The target is a WXG100 family type VII secretion target protein from Xylanimonas. The site lies on its helices, and the binder is a nanobody of 120 residues, numbered sequentially along its chain rather than by an antibody scheme.

Target sequence: MSGKLGMNVGDVRKLGKSLKADADELDRVVRDITRTLNKTYWEGKDAQRFRNEWQGAHTKALKQVASALDTAGETARTNAEQQDQASN

Starting nanobody: EVQLAESGGGLVEPGGSLRLSCAASGRTAGIRYMGWGRQAPGKQRELVATINDKGSTDYVDSVKGRFTISRDNAKNTVYLQMNSLKPEDTAVYYCNAIYSTGGGEVSESWGQGTQVTVSS

Predicted starting complex, target first:
Amino acid sequence: MSGKLGMNVGDVRKLGKSLKADADELDRVVRDITRTLNKTYWEGKDAQRFRNEWQGAHTKALKQVASALDTAGETARTNAEQQDQASN
Amino acid sequence: EVQLAESGGGLVEPGGSLRLSCAASGRTAGIRYMGWGRQAPGKQRELVATINDKGSTDYVDSVKGRFTISRDNAKNTVYLQMNSLKPEDTAVYYCNAIYSTGGGEVSESWGQGTQVTVSS
């Protein structure tokens, strides 16, 4: 059976696709929160600090996580492809 | 590592336009995000526009509607079209990339910067 000894090739392909989709979901989350923040009536020094931190540090951190998930998904895809070729 | 080279900065009057370019070289496969940051005198560098590998863009509010980021993945190049420039846009503009270095690590590269000066 393909992938029996070290992996289920189909399931690892599914894992790869799921991780890449999660990276895209993080991009959607960033857009949704930014849109919500822009529509929220909230003024003053604390509001301005929150908006600045969101648009800067927090958005950057989420983009770094999305990049890691995309890379992990590509690694899973590549490993499944190599195992499939070795089993055939 | 990714190396970034910016060009296109200069001196422009208020209301004018500039187009910045940034070419990525080195290990450029799979760069998920490219973008532009800027640093005005006495201020911290801020990321003002980003674009992912599928063309989705994000902007800070202060440049939204005036700046447009675009990306040519075949050339590993990102552009920033800056319209309706204001004196407040005066800064050194830096190209930015967020990418994986393999093994799950994520790195960030910045270019050397290009000066944009908006003055009457």

The site includes the target's acidic D24, D27 and D70, basic R31, K60 and K63, and uncharged A23, Q64, A66, S67 and T71. Nothing here has been assayed: all structures and effects on binding are a model's predictions. Each variant is compared with the parent, the best design so far. Mutations always refer to the nanobody.

Problem. Y33 in CDR1 hydrogen-bonds to target D27 and packs against D27, K63 and A66. What does Y33R do?

Solution. The variant is inferior by the score, and the model cannot place it reliably. Arginine might pair with D27, but it probably fills the ring's space poorly and brings positive charge near K63.

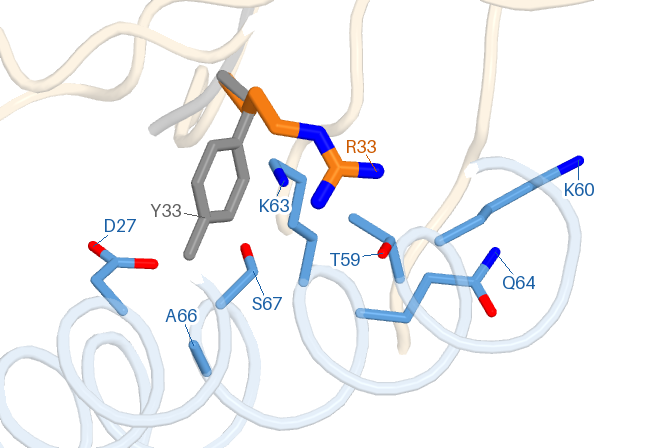
Y33R overlaid on the parent's pose near target D27, K63 and A66, with the old side chain gray, the new one orange and target residues blue. Here and below, any dashes link polar atoms that lie close in one sampled model; some don't hold up in repeat predictions, and the text doesn't count them.

Problem. Besides Y33, consider two CDR3 residues: I98 rests against target Q64, and T101 has no steady contact. How does Y33F+I98F+T101V fare?

Solution. By the score it is inferior, with no dependable pose. Phenylalanine lacks the hydroxyl that Y33 offers D27, and a ring at 98 may be too bulky, but the effects cannot be separated.

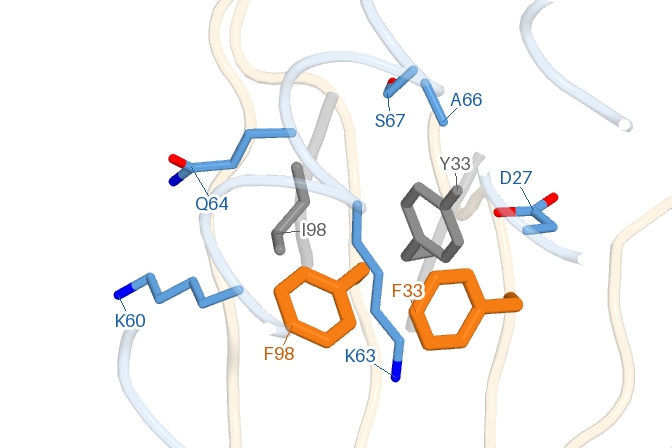
Y33F and I98F near target D27, K63 and Q64.

Problem. D53 in CDR2 sits close to the like-charged target D70. With Y33 and I98 again giving up their side chains at D27 and Q64, how does Y33F+D53H+I98F compare?

Solution. It too is inferior, and its placement is uncertain. Any relief of repulsion at D70 fails to offset the rest. The shared phenylalanines are suspects, though neither is tested alone.

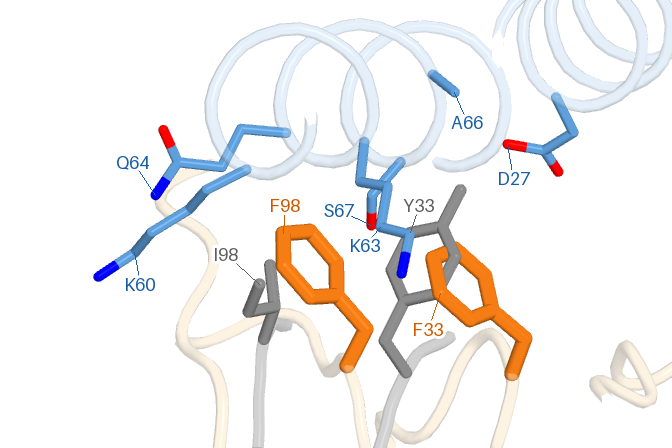
Y33F and I98F beside target D27, K63, Q64 and A66.

Problem. N52 hydrogen-bonds to target D27, D58 forms a salt bridge with target K63, and S100 hydrogen-bonds to target T71. What follows from N52Y+D58E+S100D?

Solution. The score marks it inferior, and no clear binding mode emerges. Three polar contacts are altered at once. Tyrosine may crowd D27, for example, but no single mutation can be blamed.

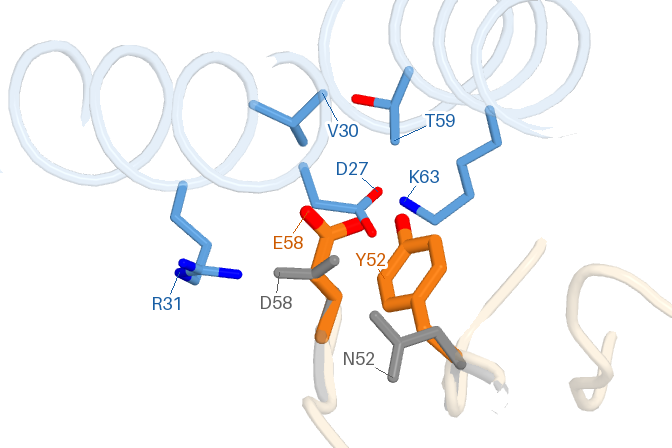
N52Y and D58E superposed on the parent's pose near target D27, R31 and K63.

Problem. I98 packs against target Q64. What happens with I98T alone?

Solution. The variant is inferior by the score and lacks a trustworthy pose. Threonine keeps the branching but is smaller and more polar, so isoleucine's nonpolar bulk probably matters here.

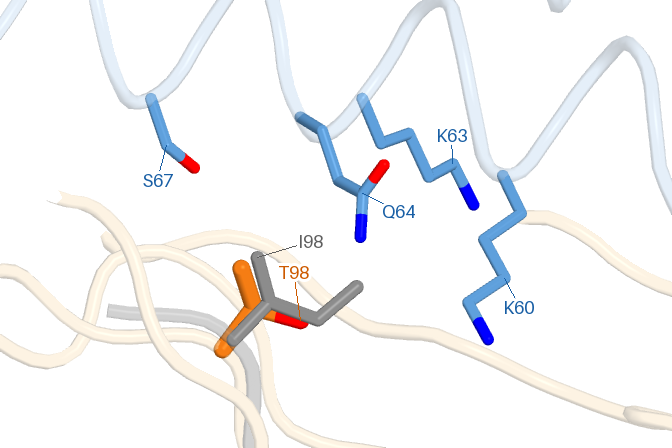
I98T near target K60, K63, Q64 and S67.

Problem. Y33 bonds to target D27 and S100 to target T71, while T57 in CDR2 has no steady partner. Where does Y33F+T57I+S100R stand?

Solution. It is inferior to the parent, with its position unresolved. Every variant containing Y33F has fallen short, which suggests a role for the hydroxyl, although the much larger arginine at 100 could also be responsible.

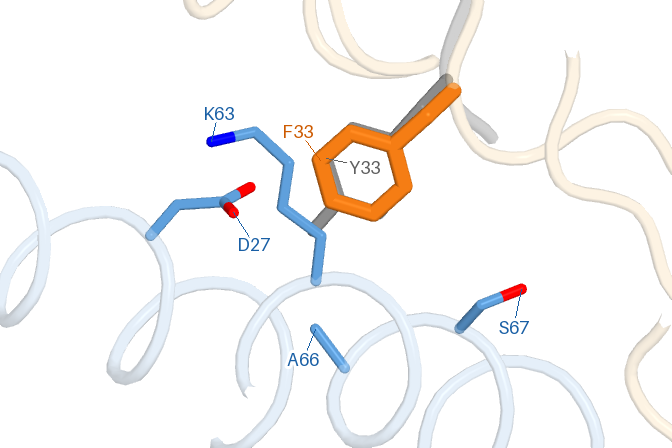
Y33F laid onto the parent's pose beside target D27, K63, A66 and S67.

Problem. R32 in CDR1 forms salt bridges with target D24, D27 and D70, hydrogen-bonds to the backbone of A23, and packs on A23 and S67. What is the effect of R32Y?

Solution. The result is inferior by the score, and the model settles on no convincing complex. A neutral ring presumably cannot replace a positive charge among three carboxylates.

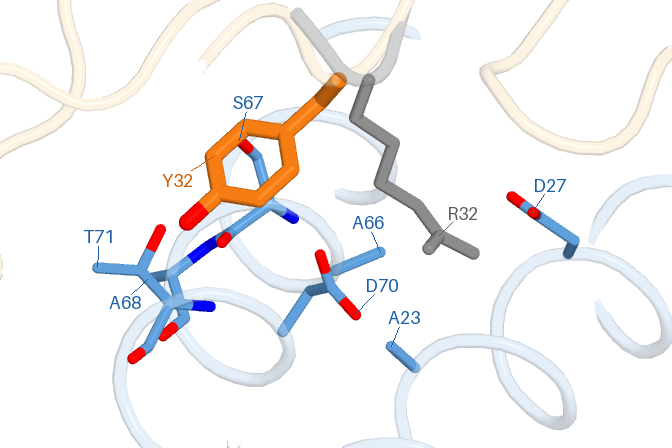
R32Y overlaid on the parent's pose near target A23, D27, S67 and D70.

Problem. R32K puts a different positive side chain where arginine meets those three target aspartates. How does it compare?

Solution. It is also inferior, again without a reliable pose. Charge alone seems insufficient. Arginine's broad guanidinium group can donate hydrogen bonds to several partners across a span that lysine's single amino group cannot cover.

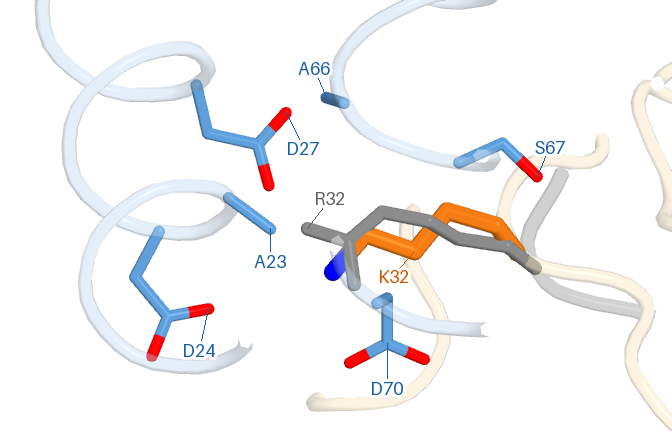
R32K among target A23, D24, D27 and D70.

Problem. R32 and N52 both engage target D27, whereas Y99 in CDR3 makes no steady contact. What comes of R32K+N52S+Y99W?

Solution. By the score the variant is inferior, and its docking is doubtful. R32K already loses alone, so we learn only that the other two mutations do not rescue it.

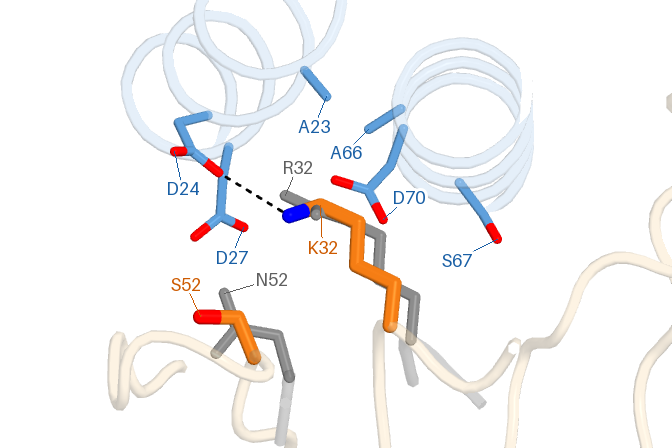
R32K and N52S near target D24, D27 and D70.

Problem. S56 in CDR2 hydrogen-bonds to target R31. What does S56M do?

Solution. The variant is superior by the score and becomes the parent. M56 packs against target D27, R28 and R31, while Y33 loses its contact with A66. Charged side chains have nonpolar stems, and covering these with a flexible methionine probably outweighs the lost hydrogen bond.

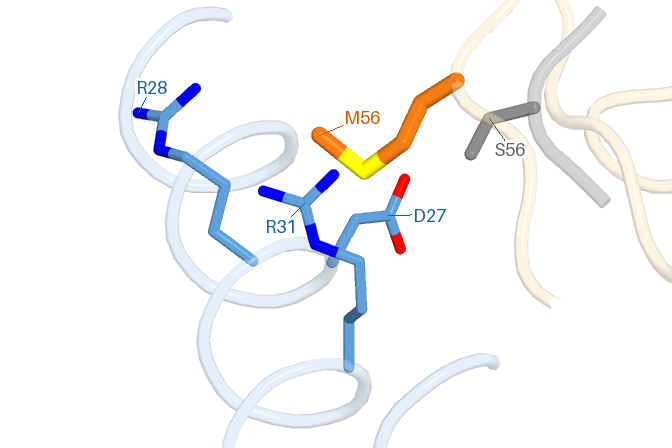
S56M beside target D27, R28 and R31.

Problem. K54 in CDR2 forms a salt bridge with target D24. How does K54Y fare?

Solution. It is far inferior by the score, and no credible pose remains. The likely cause is the loss of a positive charge facing the acidic patch, where the nanobody's own D53 already lies near target D70.

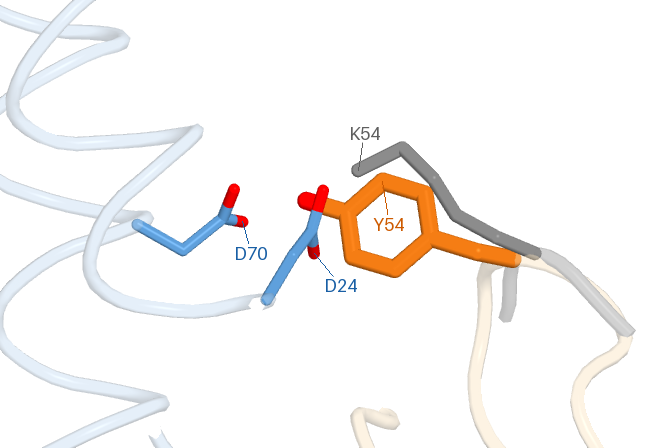
K54Y superposed on the parent's pose near target D24 and D70.

Problem. In the current parent, D58 only grazes target T34. In CDR3, G104 has no steady contact and V106 packs on target S67. What follows from D58E+G104S+V106P?

Solution. This variant is superior by the score and is carried forward. E58 packs on target R31 and forms a salt bridge with it, while S104 and P106 have no steady partners. R32 and Y33 gain packing on A66, and I98 on K63, but M56 loses R28. Glutamate's extra reach may help, and proline may stiffen the loop. Neither is isolated, and D58E was also part of an earlier inferior variant.

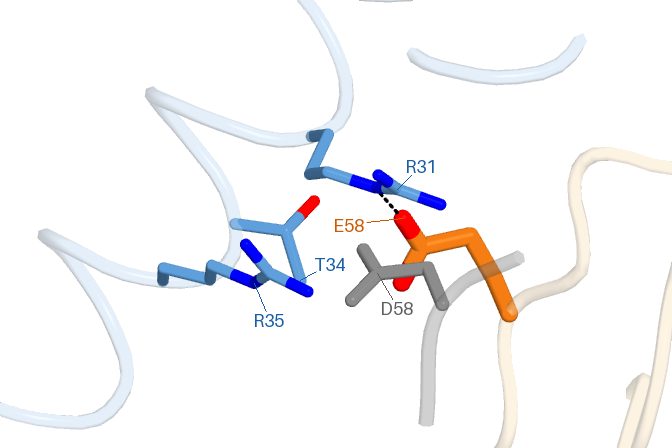
D58E near target R31, T34 and R35.

Problem. T101 makes no steady contact with the target. What is the effect of T101S?

Solution. The variant is about level by the score, so the parent stays. Serine finds no partner either, and removing a methyl group away from the interface plausibly matters little.

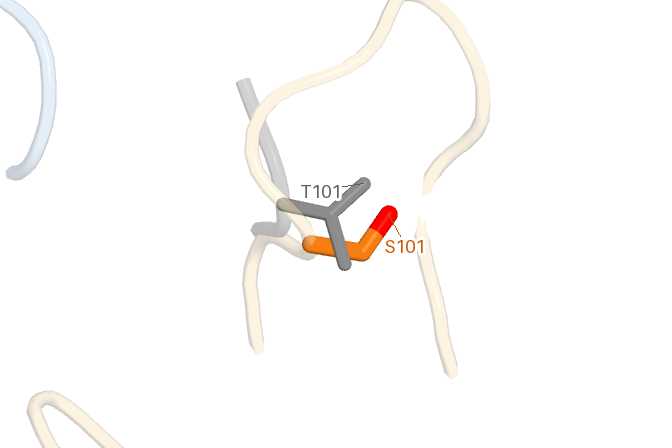
T101S, with no target residue close enough to draw.

Problem. M56 now packs on target D27 and R31, I98 on K63 and Q64, and S100 on S67 and T71. How does M56S+I98F+S100R compare?

Solution. It is far inferior, and the model cannot position it with confidence. It undoes the helpful methionine and puts larger side chains at two packed positions. Lost packing and crowding may both contribute.

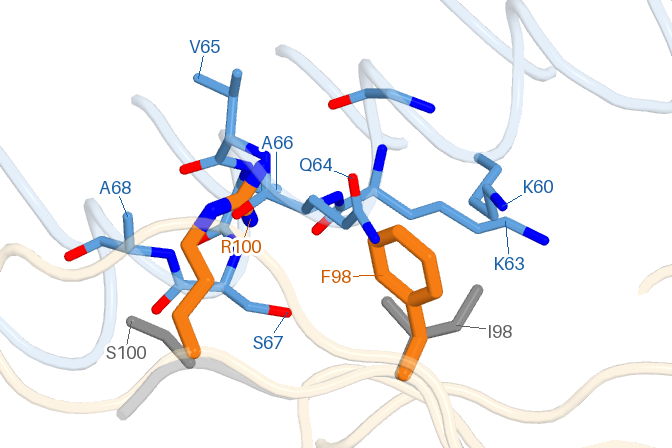
I98F and S100R laid onto the parent's pose near target K63, Q64, S67 and A68.

Problem. Y33 contacts target D27, K63 and A66, T57 just brushes target R31, and S100 packs on target S67 and T71. What comes of Y33E+T57D+S100P?

Solution. The score puts it far inferior to the parent, with no dependable pose. Glutamate would remove the ring and face the like-charged D27, and proline could distort CDR3, but their shares are unknown.

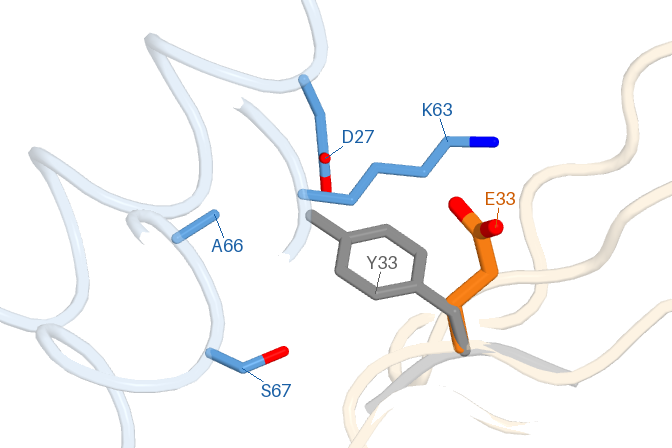
Y33E overlaid on the parent's pose beside target D27, K63, A66 and S67.

Problem. E105 in CDR3 has no steady contact with the target. What does E105G do?

Solution. The variant is superior by the score and replaces the parent. G105 has no steady contact either, so contacts do not explain the gain. Removing a charge or freeing the backbone beside P106 might help.

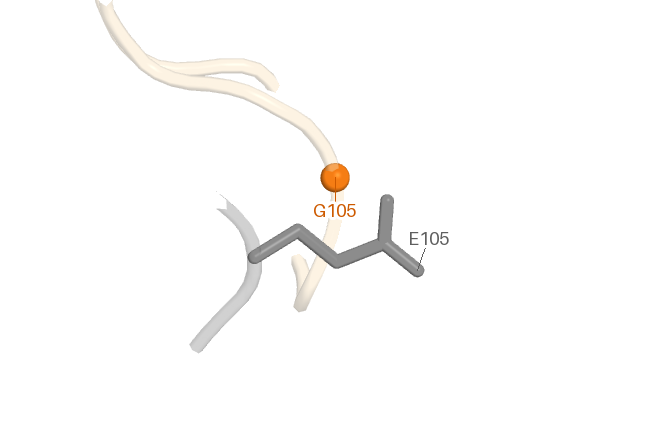
E105G, with no target residue near enough to be shown.

The best design overall carries S56M+D58E+G104S+E105G+V106P. It is far superior to the start by the score, and its predicted interface is moderately confident.

Final nanobody: EVQLAESGGGLVEPGGSLRLSCAASGRTAGIRYMGWGRQAPGKQRELVATINDKGMTEYVDSVKGRFTISRDNAKNTVYLQMNSLKPEDTAVYYCNAIYSTGGSGPSESWGQGTQVTVSS

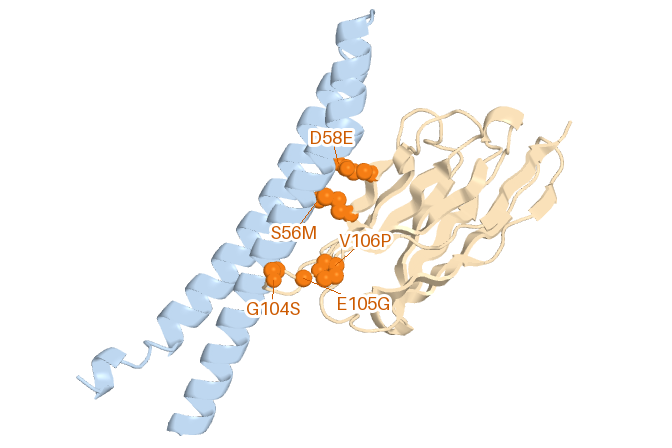
The whole final complex, with the target pale blue, the nanobody pale orange and the side chains that differ from the start as orange spheres.

The predictions favor positive charge facing the target's acidic patch: arginine at nanobody position 32 for D24, D27 and D70, and lysine at 54 for D24. They favor tyrosine at 33, which packs between D27, K63 and A66 and joins N52 in hydrogen-bonding to D27. Around target R31 they favor methionine at 56 and, less certainly, glutamate at 58, which in the final model packs on R31 without the salt bridge.

Along the target's other helical stretch, the preferred design keeps nonpolar I98 against K63 and Q64, small S100 against S67 and A68, and acidic E108 paired with K60, although E108 is never varied. Glycine is favored over glutamate at 105. The changes to avoid are lysine or tyrosine at 32, arginine at 33, tyrosine at 54 and threonine at 98. Other replacements at 33 and bulky residues at 98 or 100 also look unpromising, but they appear only in combinations.